Mutating a nanobody against PRTRC system protein C

Target, PRTRC system protein C from Chloroflexota: MTEQNPNTQPRIFKIGTTTIVEDESMSGKSLNEIKLNLQRTYPEVTHANIRETTLEDGSICYHFISRPGRKG

Starting nanobody, numbered sequentially along the chain: QVQLVESGGGLVQAGGSLRLSCAASGRTSSISNMGWFRQAPGKERDIVAAIRWINDSTYYADSVKGRFTISRDNAKNTVYLQMNSLKPEDTAVYYCNARTVDSRNILIDTSWGQGTQVTVSS

Modelled complex:
């Protein structure tokens, strides 16, 4: 069961050079649910490592980092 | 690009009220969310309140809940911060912030205003 973040600032998702801002369709969804949605457009998200940081404007940012060592 | 102009800061006695305004111009149709931040001398910039453009949902820092209200003009690209029951610890420079996104919700830019000083005297 995933945690809910009521009334929080929009989350930020970085995938390579692309930065996606949480919209209403993502609001209240867990990180895993959002990851599944992002996979449809960004396949590299499927097996990415996720690092969490806080941006200068106070937003929580999830960095999707491609897995090292592409093993085919 | 979006340009942001804050106004409404000033000196006020504790217990008083101020209303800050932030007018956005430029590529305002791309705005995803706007918010207010503050920075006291020697401290990091902290979020105060934010509003999502698409559905007007709001966020408030715990320190201002019940005292501050963020809102926007439904026809204008202007966000307001109504600050009531002001305390000396609310003294800071208040900055307006806007994020703009494209149609796929990819961040285009993060814009900051110049800041407006709020000083609350005891």
């Amino acid at each position: 069961m995933t945690e809910q973040n009521p009334n929080t600032q929009p989350r930020i998702f970085k995938i390579g050079t692309t930065t996606i801002v949480e919209d209403e369709s993502m609001s209240g969804k867990s990180l895993n649910e959002i990851k599944l949605n992002l996979q449809r457009t960004y396949p590299e998200v499927t097996h990415a490592n996720i690092r969490e940081t806080t941006l200068e404007d106070g937003s929580i940012c999830y960095h999707f980092i491609s897995r090292p060592g592409r093993k085919g | 690009q979006v340009q942001l102009v804050e106004s409404g800061g000033g000196l006020v006695q504790a217990g008083g009220s101020l209303r800050l305004s932030c007018a956005a111009s430029g590529r305002t149709s791309s705005i995803s969310n706007m918010g207010w931040f503050r920075q006291a001398p020697g401290k990091e910039r902290d979020i105060v309140a934010a509003i999502r453009w698409i559905n007007d949902s709001t966020y408030y820092a715990d320190s201002v809940k019940g005292r501050f209200t963020i809102s926007r003009d439904n026809a204008k690209n202007t966000v307001y911060l109504q600050m009531n029951s002001l305390k000396p610890e609310d003294t800071a420079v208040y900055y307006c912030n806007a994020r703009t996104v494209d149609s796929r919700n990819i961040l285009i830019d993060t814009s900051w205003g110049q800041g407006t000083q709020v000083t609350v005297s005891s």

All structures and effects on binding were computed, and none was measured.

1. Judged against the starting nanobody, the first parent, the Arg52Tyr + Arg99Gln + Arg104Asn design had a looser predicted hold on the target. It removed one arginine from CDR2 and two from CDR3. Neither binder could be placed reliably on the target, so no contacts explained the decline.

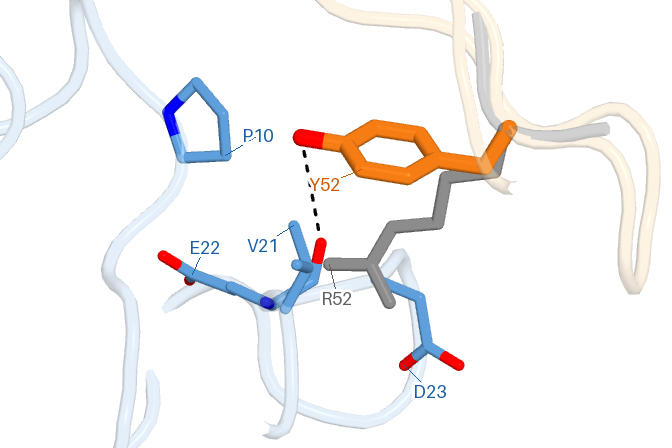
Arg52Tyr, with the old binder laid onto the new pose, showing the old side chain in gray, the new in orange and target Pro10, Val21, Glu22 and Asp23 in blue. Each close-up shows one of several predicted models, with close polar atoms joined by dashes; the text follows the consensus of the predictions, so the two can differ.

2. Introduced into CDR3, Leu107Tyr improved the predicted affinity. A defined complex emerged, in which Tyr107 lay against Thr19 in a target strand and the two backbones shared a hydrogen bond. That bond needs no particular side chain, so the ring may have helped by steadying the pairing. This design became the parent.

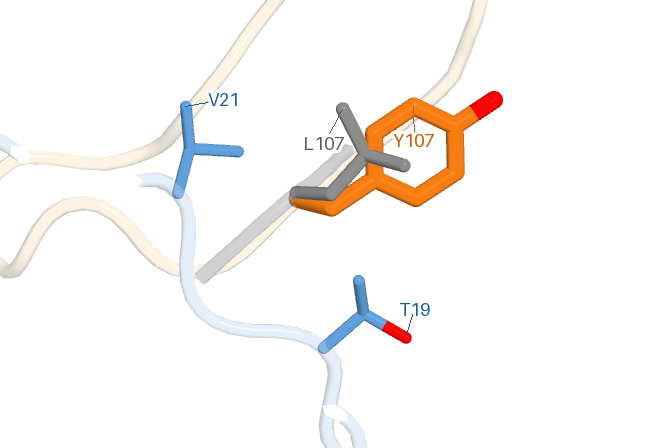
Leu107Tyr with target Thr19 and Val21.

3. Modelled binding after Ala50Arg + Arg99Trp + Tyr107Arg was far worse than the parent's. In the parent, Ala50 grazed target Gln9, Arg99 touched target Val21 and formed a salt bridge with target Asp57, and Tyr107 rested on target Thr19. The mutant had no dependable placement. Losing the charge pair or the ring could have contributed, but the effects were not separated.

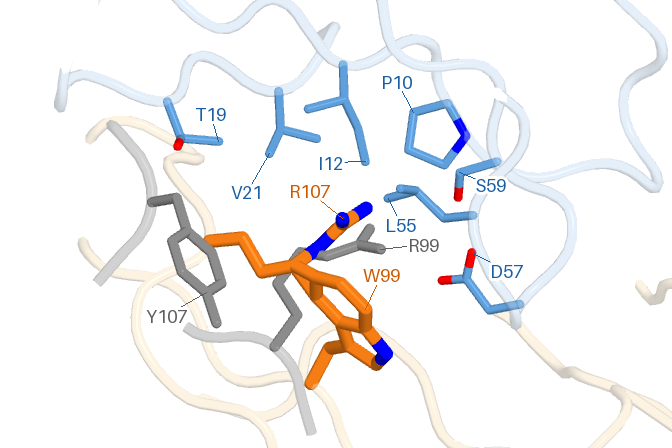
Tyr107Arg + Arg99Trp with target residues including Thr19, Val21 and Asp57.

4. The affinity of the Ser32Tyr + Arg52Trp + Thr58Tyr design was estimated to be far higher than the parent's. In CDR1, Tyr32 leaned on target Val21, which serine had only brushed. In CDR2, Trp52 gave up arginine's salt bridge with target Glu22 but extended its contact from target Pro10 to Gln9 and Asp57. Tyr58 met target Asn5, whereas threonine had skimmed Pro6 and Asn7. The binder also shifted: its Ile54 reached target Pro10, its Asn55 bonded to the backbone of target Thr8, and its Tyr59 moved from target Asn7 and Thr8 to Asp57, which binder Phe37 left. Broader aromatic surfaces plausibly improved the fit, and all three mutations were carried forward.

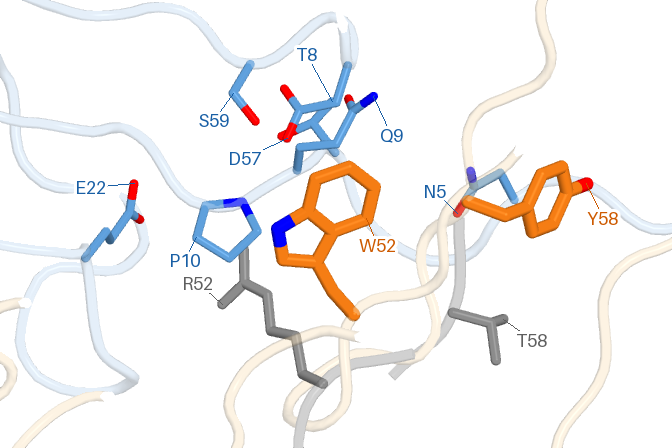
Arg52Trp + Thr58Tyr with target residues including Asn5, Gln9, Pro10, Glu22 and Asp57.

5. For Tyr58Phe, computed binding was about steady. Without the hydroxyl, the ring left target Asn5 and made only glancing contact with target Gln9, suggesting that the Asn5 contact contributed little. The parent kept tyrosine.

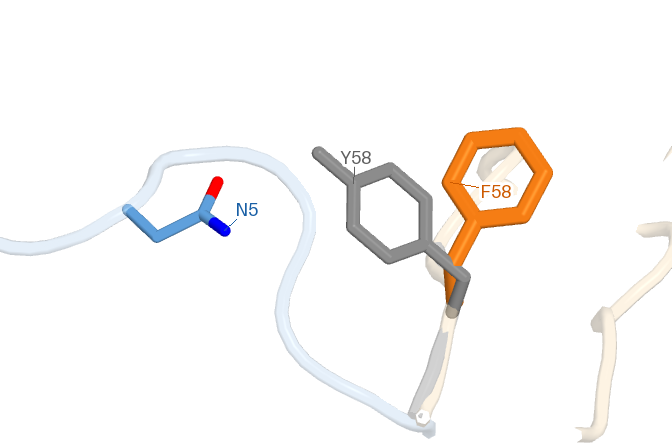
Tyr58Phe with target Asn5.

6. The binder was modified through Ser57Tyr + Tyr58Asn + Val101Trp, and its predicted affinity fell sharply. The original residues had touched target Thr8, Asn5 and Val21, respectively, and no reliable complex remained. Large rings at 57 and 101 may have crowded sites suited to smaller residues, though neither was tested alone.

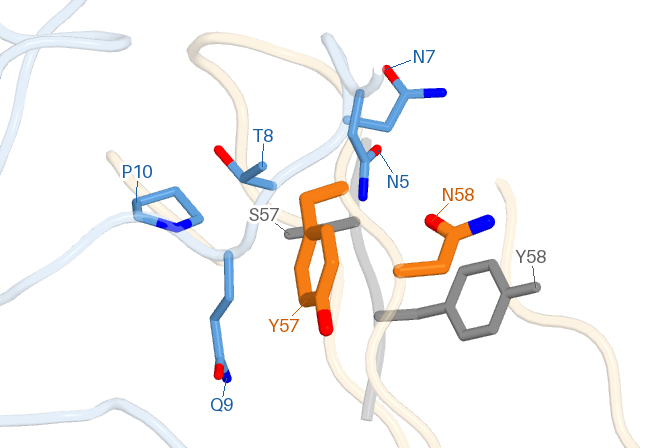
Ser57Tyr + Tyr58Asn with target Asn5, Asn7, Thr8, Gln9 and Pro10.

7. Compared with the parent, the Asn105Leu design had a much looser modelled hold. This CDR3 position kept its backbone hydrogen bond with target Val21 and still touched target Asp23, but its hydrogen bond to Asp23 disappeared. Leucine is close to asparagine in size yet has no side-chain donor, so the loss probably came from leaving a carboxylate beside a nonpolar group.

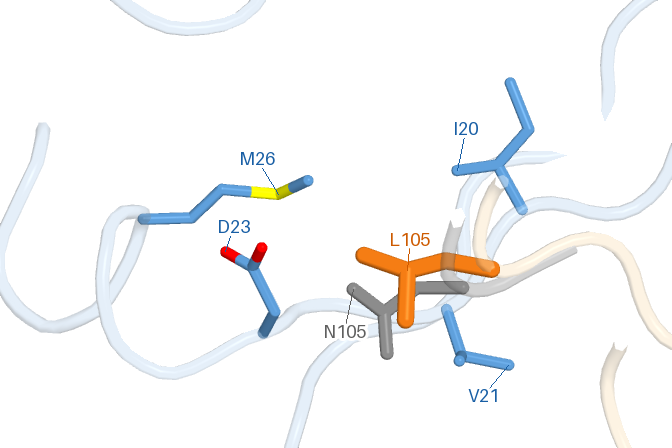
Asn105Leu with target Ile20, Val21, Asp23 and Met26.

8. Introduced into the parent, Tyr58Thr roughly conserved the predicted affinity. Threonine lost the contact with target Asn5 and only grazed target Gln9. Because this restored the starting residue, the gain in design 4 likely came from Ser32Tyr, Arg52Trp or both. The parent was unchanged.

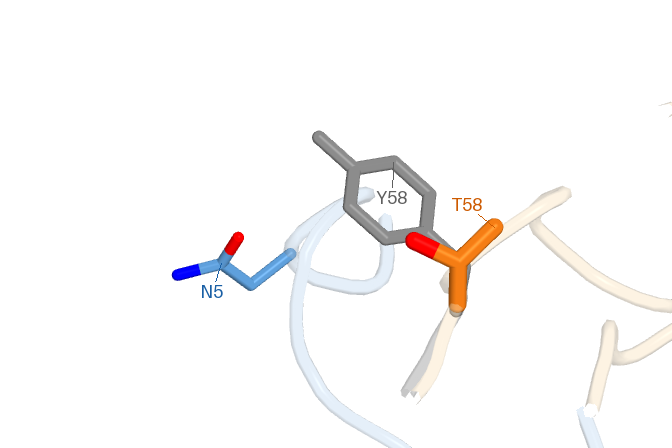
Tyr58Thr with target Asn5.

9. Computed binding after Tyr58Trp was on par with the parent's. The larger ring spread from target Asn5 onto Gln4 and Pro6, and the binder's backbone gained a hydrogen bond to Asn5. The extra contact brought no clear benefit, perhaps because this terminal stretch of the target is flexible. Tyr58 stayed.

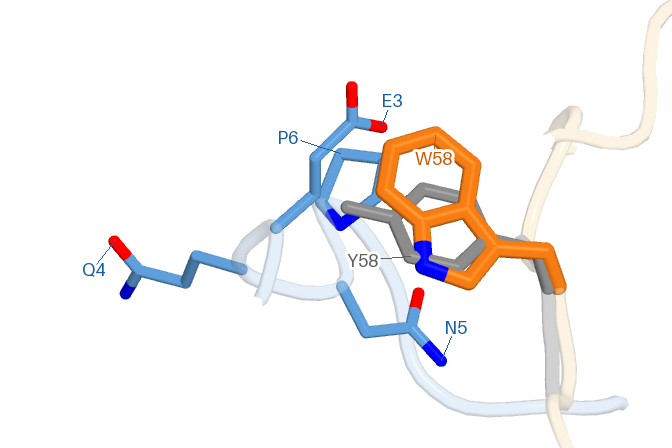
Tyr58Trp with target Glu3, Gln4, Asn5 and Pro6.

10. The affinity of the Tyr32Gly + Tyr59Lys + Asn105Ile design was estimated to be far lower than the parent's. It removed the ring on target Val21, the tyrosine that covered target Asp57 and Gly58 and bonded to the Glu56 backbone, and the amide bonded to target Asp23. The binder's placement became uncertain. Design 7 made position 105 a likely contributor, without clearing the other two.

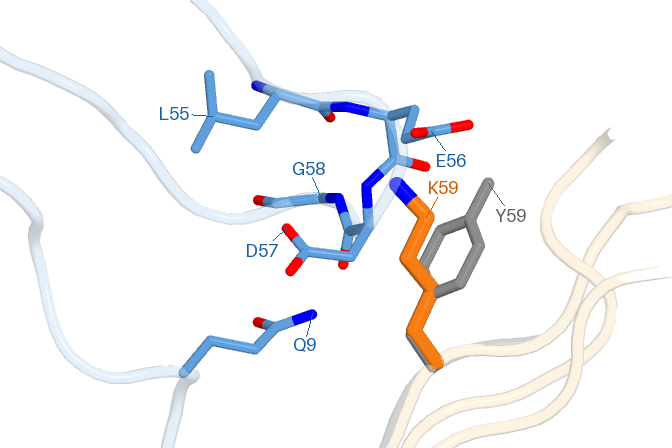
Tyr59Lys, with the mutant laid onto the parent's pose, and target residues including Glu56, Asp57 and Gly58.

11. For Thr110Asp, predicted binding was higher. Neither residue at this CDR3 position made a lasting contact with the target, so local contacts did not explain the gain. Elsewhere, binder Tyr58 acquired hydrogen bonds to the backbones of target Gln4 and Asn5, which could reflect an indirect adjustment. This design became the parent.

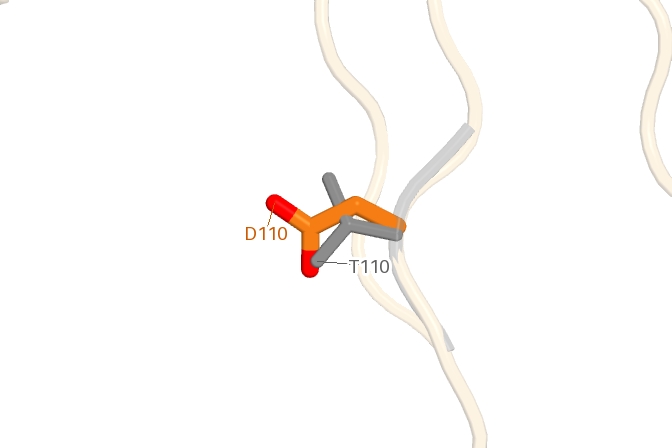
Thr110Asp, with no target residue near enough to be drawn.

12. The binder was altered through Trp52Tyr + Val101Met + Asn105Val, and its modelled affinity dropped steeply. In the parent, Trp52 spanned target Gln9, Pro10 and Asp57, Val101 touched target Val21, and Asn105 bonded to target Asp23. The mutant gave no trustworthy complex. A nonpolar residue at 105 was again suspect, although the smaller ring and the longer methionine may also have fitted poorly.

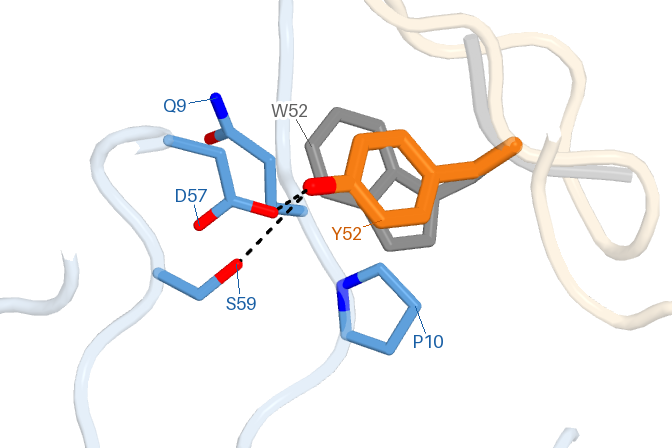
Trp52Tyr with target Gln9, Pro10, Asp57 and Ser59.

13. Judged against the parent, the Tyr59Arg design had a looser predicted hold. Arginine still touched target Gly58 but lost the contact with Asp57 and the hydrogen bond to the Glu56 backbone. Binder residues 55, 57 and 58 also lost contacts with the target's N-terminal loop. Despite the nearby acids, tyrosine's ring and hydroxyl apparently suited this site better than a positive charge.

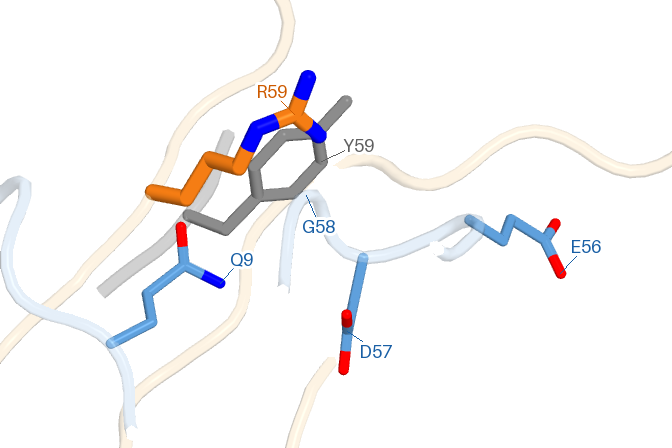
Tyr59Arg with target Gln9, Glu56, Asp57 and Gly58.

14. Introduced into CDR3, Arg99Asn severely compromised the computed affinity. Arginine had formed a salt bridge with target Asp57, and with the short, neutral asparagine the binder could not be positioned reliably. Charge and reach therefore seemed important here, consistent with design 3, which also removed this arginine.

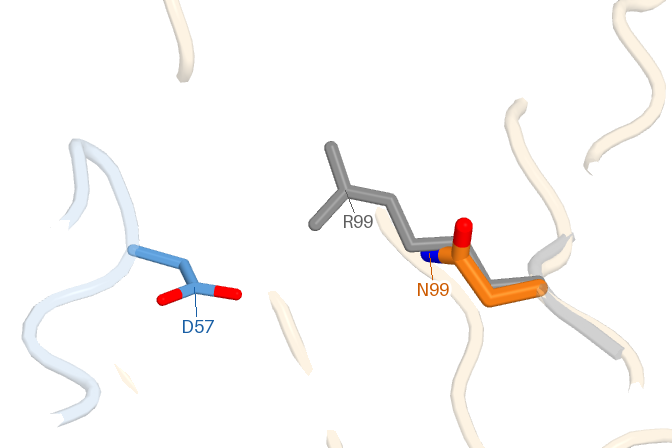
Arg99Asn, with the mutant laid onto the parent's pose, and target Asp57.

15. Predicted binding after Trp52Phe + Tyr58Gly + Tyr59Leu was far worse than the parent's. The mutations shrank the ring over target Gln9, Pro10 and Asp57 and removed the tyrosines bonded to the backbones of target Gln4, Asn5 and Glu56. No convincing arrangement remained. CDR2 probably lost too much aromatic surface and hydrogen bonding, but each mutation's share was unresolved.

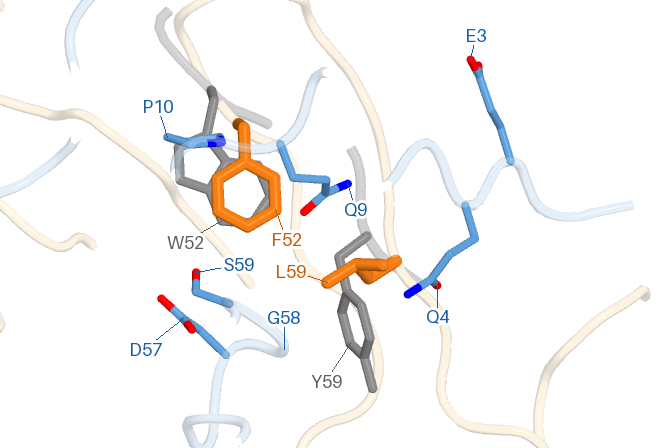
Tyr59Leu + Trp52Phe with target residues including Gln9, Pro10, Asp57 and Gly58.

16. The affinity of the Ser57Asp design was estimated to be lower than the parent's. Serine had nestled against target Asn7 and Thr8 and bonded to the Thr8 backbone, whereas aspartate touched target Gln9 and bonded to its backbone. Binder Asn55 lost its contacts with target Asn7, and binder Tyr58 lost its bond to target Gln4. The larger, charged residue seemingly unsettled CDR2, and a new bond from binder Asn105 to the backbone of target Val21 did not compensate.

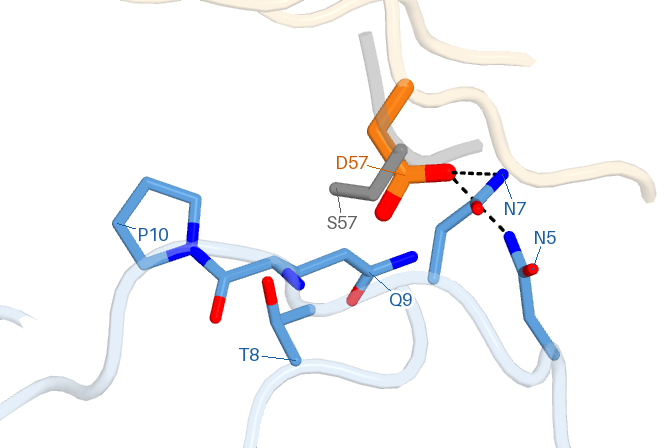
Ser57Asp with target Asn5, Asn7, Thr8, Gln9 and Pro10.

The best overall was design 11, carrying Ser32Tyr + Arg52Trp + Thr58Tyr + Leu107Tyr + Thr110Asp. It was predicted to bind far better than the starting nanobody, with a confidently modelled interface.

Final sequence: QVQLVESGGGLVQAGGSLRLSCAASGRTSSIYNMGWFRQAPGKERDIVAAIWWINDSYYYADSVKGRFTISRDNAKNTVYLQMNSLKPEDTAVYYCNARTVDSRNIYIDDSWGQGTQVTVSS

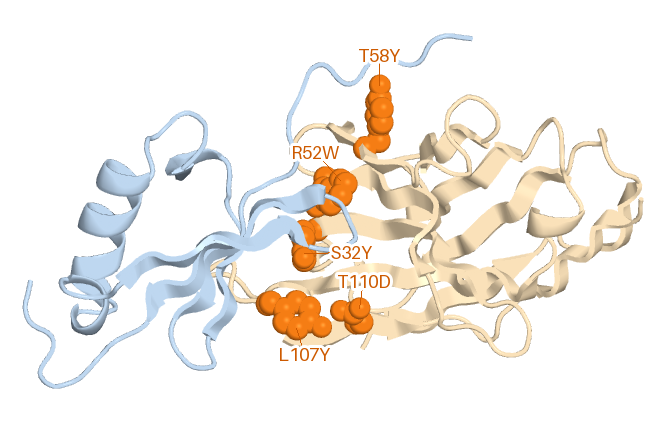
The whole final complex, with the target in pale blue, the binder in pale orange and side chains that differ from the start as orange spheres.

The predictions favored a binder whose CDR3 paired with the target strand at Thr19 and Val21 while CDR2 engaged the N-terminal loop and the loop around Asp57. Single mutations gave the strongest support to two polar anchors: the long, positive Arg99 opposite target Asp57 and the amide of Asn105 opposite target Asp23. They also favored tyrosine at 107 against target Thr19, tyrosine at 59 along target Glu56 to Gly58, and a small, neutral serine at 57 beside target Thr8. The binder's aromatic Tyr32, on target Val21, and Trp52, across target Gln9, Pro10 and Asp57, were supported only as a pair. Its Asp110 helped without steady contact, and position 58 accepted threonine and all three aromatics tried.

The predictions argued against a short, neutral residue at 99, a nonpolar one at 105, aspartate at 57, arginine at 59, and trimming the CDR2 aromatics together. Neither opposite charge nor added contact was enough by itself to improve modelled binding.